# A nanobody against the helix and strand face of YoeB

A glutamate stood out from a helix at the centre of the site, flanked by hydrophobic side chains and lysines, with a short strand nearby. The target was the putative mRNA interferase YoeB from Cruoricaptor ignavus, and the binder was a nanobody of 114 residues.

Target sequence: MGQYFIEYSKRAAKDLKSLSTSSSPAIKKKIENLLEELENHPRKGIGSPERLKYYNGEIYSRTINKKDRLVYEILESEKVIIVVQFLGHYDDK

Starting nanobody: QVQLVESGGGLVQVGGSLRLSCVVSGSAFSLSNVGWYRQAPGKRREMVADITSSGSTDYAGSVKGRFTISRDNAKKTSYLQMNNVKPEDTGVYYCRLTLLLEYWGQGTQVTVSS

All structures and binding outcomes below were predicted by computer, and none was measured. Residues were numbered sequentially along each chain, without an antibody numbering scheme. Each round made one or more replacements in the template, the best design up to that point, and was compared with it.

In the starting model, the binder's CDR3 loop gathered around that glutamate, target Glu32, which accepted hydrogen bonds from the backbone of Leu100 and Leu101 and from Tyr103. In CDR1, Ala28 lay against target Leu35, Ser30 hydrogen-bonded to target Glu39, and Leu31 reached target Ile6, Tyr8 and Leu35.

## The loops around target Glu32

The binder was first changed by Leu100Ile, and what followed for predicted binding was a large impairment. Leu100, in CDR3, had nestled among target Leu16, Ser20, Lys28, Ile31 and Glu32. With isoleucine, the nanobody could not be placed reliably. The two side chains are equally large and similarly hydrophobic, so shape was the likely difference: isoleucine branches next to the backbone, which may have hindered its reach into this pocket.

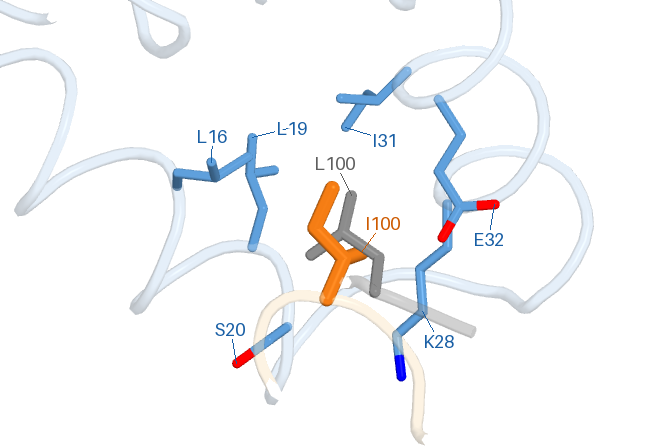
Leu100Ile beside target Leu16, Leu19, Ser20, Lys28, Ile31 and Glu32, with the old side chain in gray, the new one in orange and target residues in blue. In every panel, a dashed line is a polar contact in that particular model; the text follows the consensus of the predictions, so the two can differ.

The Ser27Leu variant was assessed next, and its modelled binding was stronger than the template's. Ser27, in CDR1, had only grazed target Glu36 and Glu39. Leucine rested against Glu32, and the binder's Leu99 also came into contact with that residue. A glutamate has a nonpolar stem beneath its charge, and covering it plausibly helped. Leu27 was carried forward.

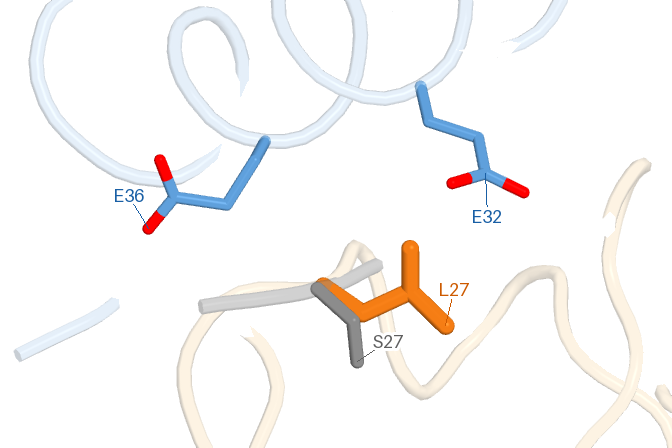
Ser27Leu with target Glu32 and Glu36.

Computed for Leu101Phe was much weaker binding. Leu101, in CDR3, had lain along target Lys28, Lys29 and Glu32. The ring kept the lysines and reached Pro25, but contact with Glu32, including the backbone hydrogen bond, disappeared as the nanobody shifted. Binder Gln1 gained hydrogen bonds to target Lys29 and Glu36, and Leu31 met target Ala13, while Leu27, Ala28 and Ser30 lost their hold on Glu32, Leu35 and Glu39, respectively. In this template, the ring seemed to fit only at the expense of the wider interface.

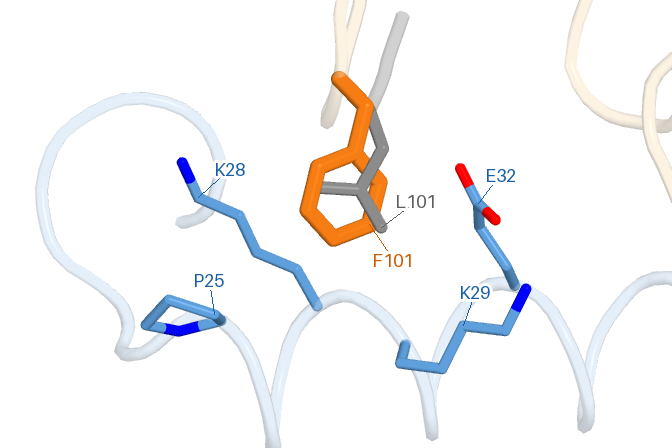
Leu101Phe with target Pro25, Lys28, Lys29 and Glu32.

Leu101Gly altered the same position, and the predicted consequence was severe impairment. No dependable binding arrangement emerged. Glycine removed the side chain that had covered the lysine stems and probably loosened the backbone that bonded to target Glu32.

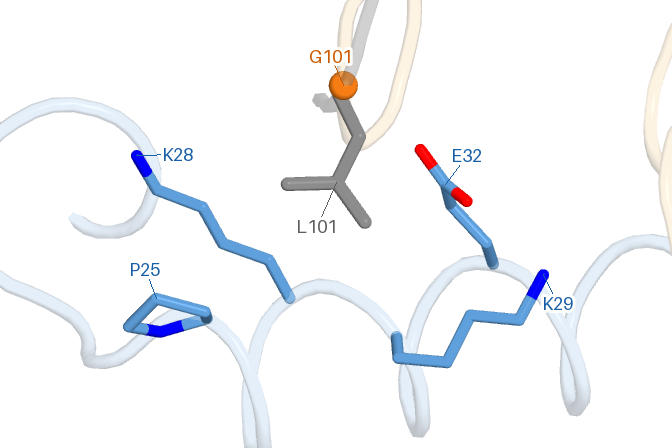
Leu101Gly, laid onto the earlier design's pose, with target Pro25, Lys28, Lys29 and Glu32.

## The helix and its borders

For the Ser30Arg variant, expected binding was on par with the template's. In CDR1, serine's hydrogen bond to target Glu39 gave way to arginine lying against Phe5 and bonding to the backbone of Ile6. The binder's framework residue Lys76 also lost its salt bridge to Glu39. Gains on the strand apparently balanced losses on the helix, and Ser30 stayed.

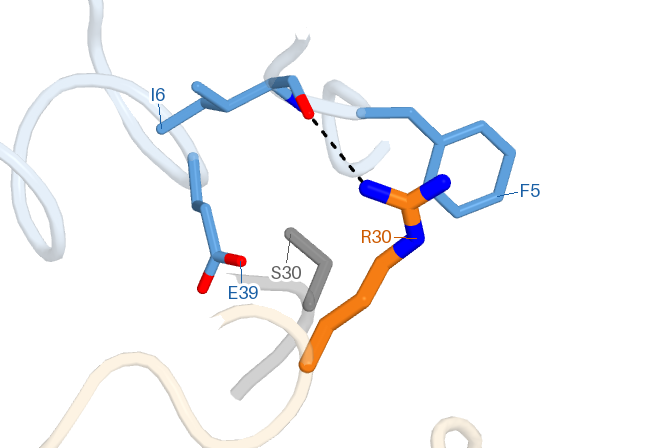
Ser30Arg with target Phe5, Ile6 and Glu39.

Ala28Leu and Leu100Met together gave far weaker computed binding. Ala28 had sat against target Leu35, and Leu100 had filled the pocket by Leu16 and Ile31, but the double variant found no trustworthy placement. A leucine might have crowded the space that alanine occupied, although this round could not separate the two replacements.

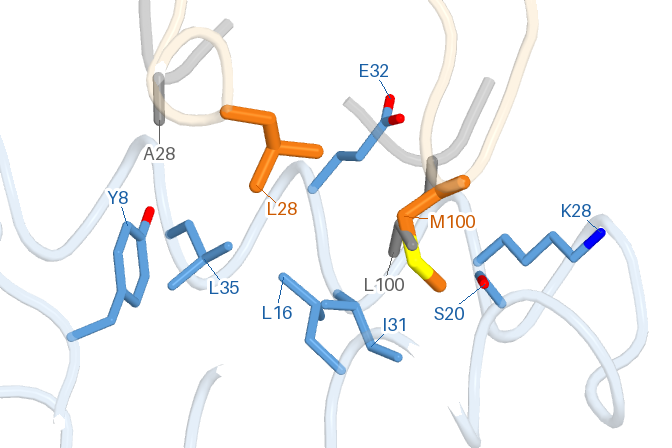
Ala28Leu and Leu100Met with target Tyr8, Leu16, Ser20, Lys28, Ile31, Glu32 and Leu35.

The binder was then changed by Tyr103Val, with a marked impairment of predicted binding. In the template, this CDR3 tyrosine leaned on target Glu32 and hydrogen-bonded to both Glu32 and Lys29. Valine left the position of the whole nanobody uncertain, presumably because it had neither the reach nor the hydroxyl for those interactions.

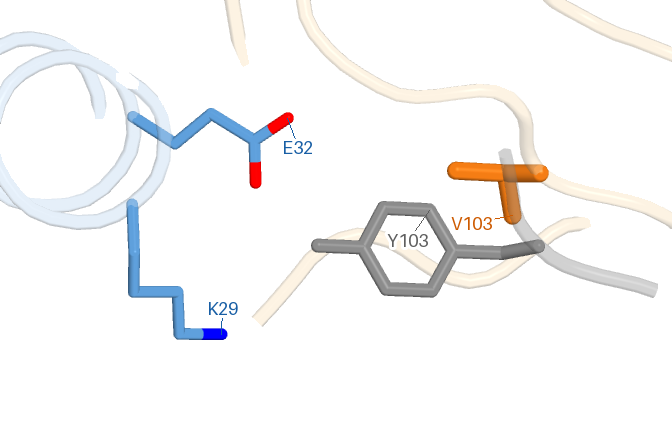
Tyr103Val with target Lys29 and Glu32.

The Leu101His variant was modelled to bind far more weakly than the template. Leucine's contacts with target Lys28, Lys29 and Glu32 were replaced by no reliable arrangement at all. A polar ring may have been a poor cover for the hydrocarbon stems of these residues.

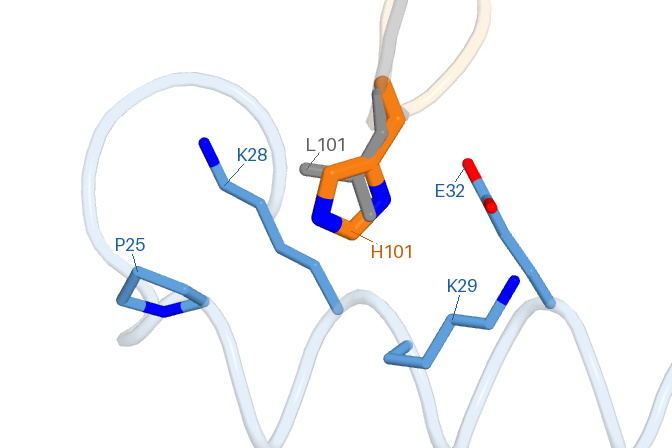
Leu101His with target Pro25, Lys28, Lys29 and Glu32.

## CDR1 against the target strand

Computed for Leu31Pro was much tighter binding. Leu31 had contacted target Ile6, Tyr8 and Leu35, and proline retained Ile6 and Tyr8. The gains appeared in its neighbours: the backbone of binder Phe29 bonded to target Glu39, while Ser30 settled against Phe5 and bonded to the backbone of Ile6. Proline restricts backbone rotation, so it may have held CDR1 in a shape that met both strand and helix. This variant became the template.

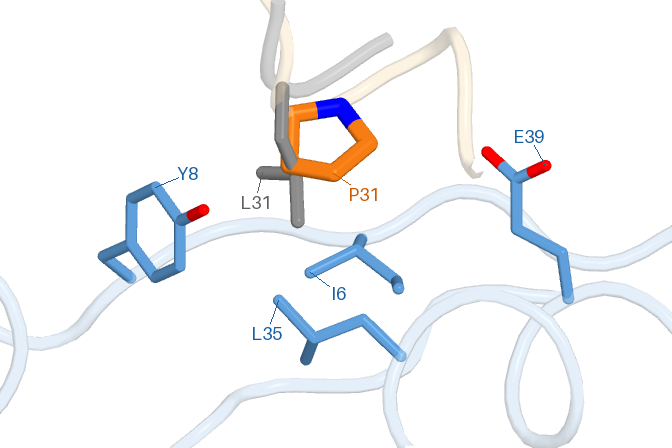
Leu31Pro with target Ile6, Tyr8, Leu35 and Glu39.

The next replacement was Pro31Ile, and predicted binding was impaired. Isoleucine touched target Leu35 as well as Ile6 and Tyr8, yet binder Phe29 lost its backbone bond to Glu39, Ser30 left Phe5, and Leu99 left Leu35. This supported the inference that loop shape mattered more here than hydrophobic bulk. Pro31 was retained.

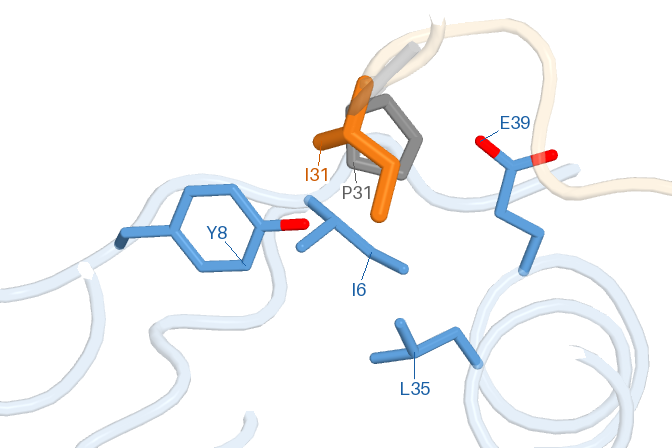
Pro31Ile with target Ile6, Tyr8, Leu35 and Glu39.

## CDR3 and CDR1 across the shared face

The variant combining Leu100Met and Leu101Phe had stronger modelled binding than the template. Met100 kept the contacts that leucine had in this template, with target Leu16, Leu19, Ser20, Lys28, Ile31 and Glu32. Phe101 added Pro25 while preserving Lys28, Lys29 and Glu32, and both residues kept their backbone bonds to Glu32. Binder Ala28 gained contact with target Glu36 and the Pro31 backbone bonded to Tyr8, although Tyr103 lost its bond to Lys29.

Each replacement had appeared earlier in a much poorer variant. Flexible methionine may have made room for the ring, or the Pro31 loop may have steadied the nanobody enough to accept it. Neither replacement was isolated in this template, and both were carried forward.

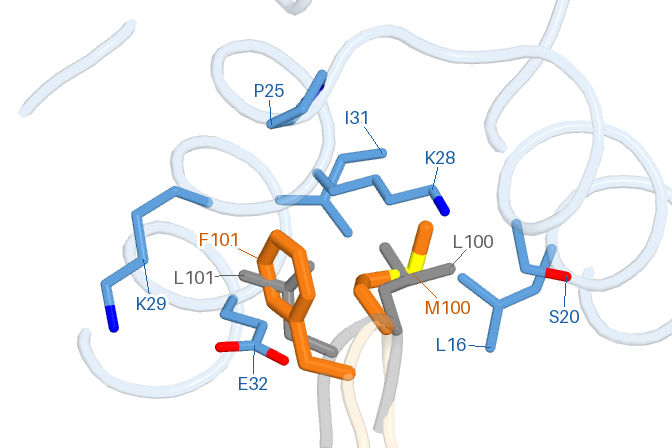
Leu100Met and Leu101Phe with target Leu16, Ser20, Pro25, Lys28, Lys29, Ile31 and Glu32.

Tyr103Leu yielded much weaker computed binding. Tyrosine had still been resting on target Glu32 and hydrogen-bonding to it, whereas leucine made no lasting contact with the target. Hydrophobic character alone did not appear sufficient at this position.

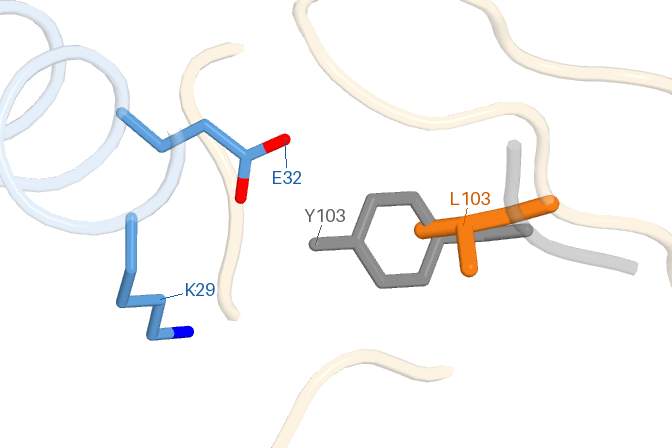
Tyr103Leu with target Lys29 and Glu32.

Pro31Leu restored the starting residue, and what followed was a large impairment of predicted binding. Proline had by then been lying against target Ile6, Tyr8 and Leu35, with a backbone bond to Tyr8. The leucine variant could not be placed with confidence. Since earlier templates had accommodated Leu31, the remodelled CDR3 may have depended on the proline, though the contacts did not show how.

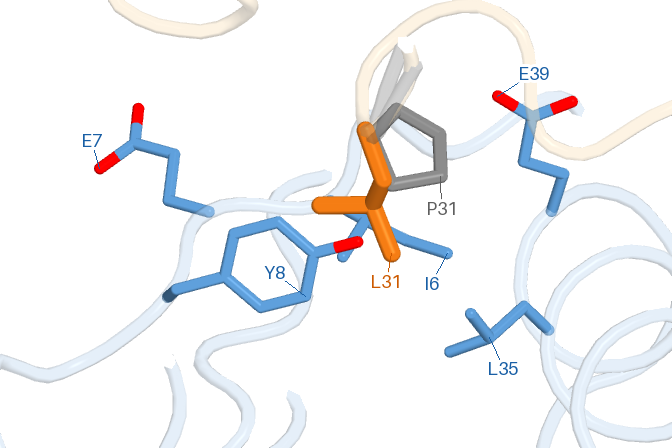
Pro31Leu, laid onto the earlier design's pose, with target Ile6, Glu7, Tyr8, Leu35 and Glu39.

Binding of the Tyr103Glu variant was predicted to be far weaker than the template's. Tyrosine's packing and hydrogen bond at target Glu32 were lost, and glutamate formed no persistent contact, even with Lys29 nearby. Like valine and leucine, it lacked the ring and hydroxyl, and its charge was probably also repelled by Glu32.

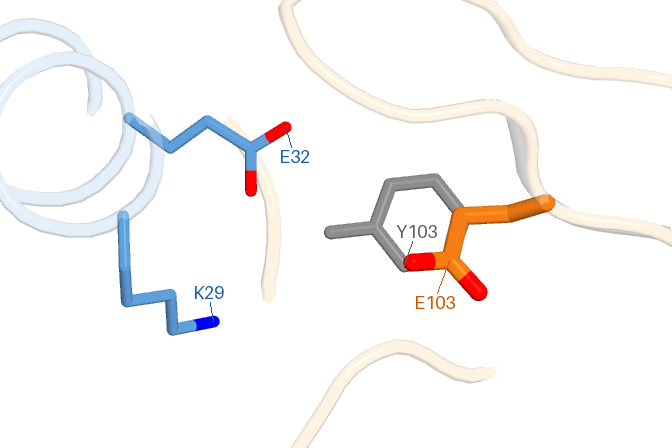
Tyr103Glu with target Lys29 and Glu32.

Computed for Phe29Leu together with Leu99Val was much weaker binding. Phe29, in CDR1, had bonded to target Glu39 through its backbone, and Leu99, in CDR3, had lain against Glu32 and Leu35. With both side chains smaller, no credible complex emerged. Phenylalanine may have braced its loop, or valine may have fallen short of the helix, but their effects could not be separated.

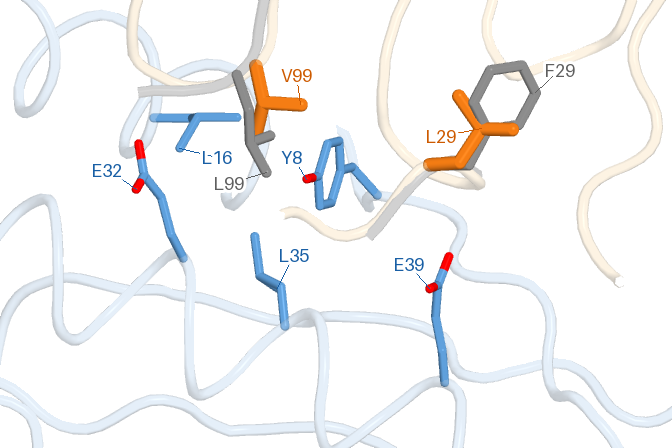
Phe29Leu and Leu99Val with target Tyr8, Leu16, Glu32, Leu35 and Glu39.

The binder was changed by Gly26Asn, with no net effect on predicted binding. At this edge of CDR1, glycine and asparagine alike only brushed target Glu36. The added amide apparently found no useful partner, and Gly26 stayed.

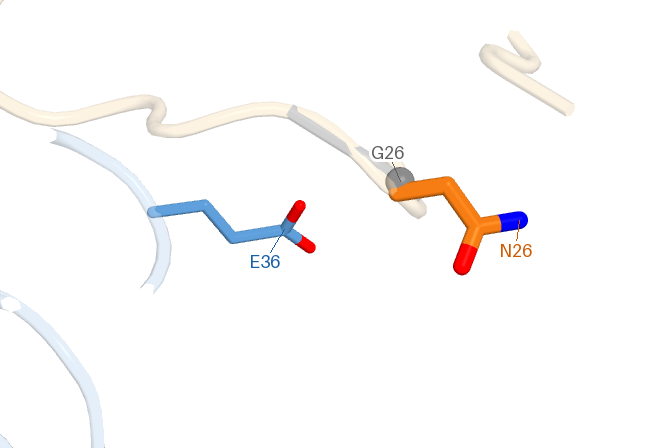
Gly26Asn with target Glu36.

## The interface as a whole

The best design was the template established in round 11, carrying Ser27Leu, Leu31Pro, Leu100Met and Leu101Phe. It was predicted to bind far better than the starting nanobody, through a confidently modelled interface.

Final nanobody: QVQLVESGGGLVQVGGSLRLSCVVSGLAFSPSNVGWYRQAPGKRREMVADITSSGSTDYAGSVKGRFTISRDNAKKTSYLQMNNVKPEDTGVYYCRLTLMFEYWGQGTQVTVSS

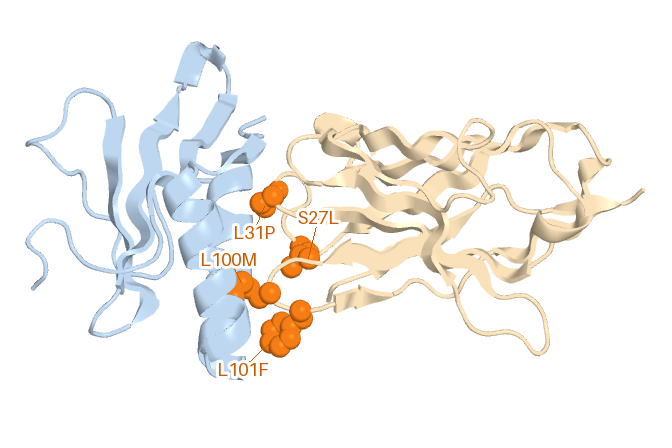
The whole final complex, with the target in pale blue, the binder in pale orange and side chains that differ from the start as orange spheres.

The predictions favored a binder that enclosed target Glu32, with backbone hydrogen bonds from positions 100 and 101, leucines at 27 and 99, and tyrosine's ring and hydroxyl at 103. The pocket by target Leu16 and Ile31 suited a hydrophobic residue at 100 that was unbranched next to the backbone. The lysine stems suited a substantial nonpolar residue at 101, with phenylalanine favored only in the company of Met100 and Pro31.

Toward the strand, the models favored proline at 31 against target Ile6 and Tyr8. Target Glu39 was held by Ser30, the Phe29 backbone and framework Lys76, with small Ala28 alongside, while framework Asn73 and Ala74 rested on target Phe5. Positions 26 and 30 each tolerated a replacement without gain.

The predictions argued against isoleucine at 100, glycine or histidine at 101, aliphatic or acidic residues at 103, giving up Pro31, and shrinking 29 and 99 together. Above all, they favored added contact when it left both loops seated on the target.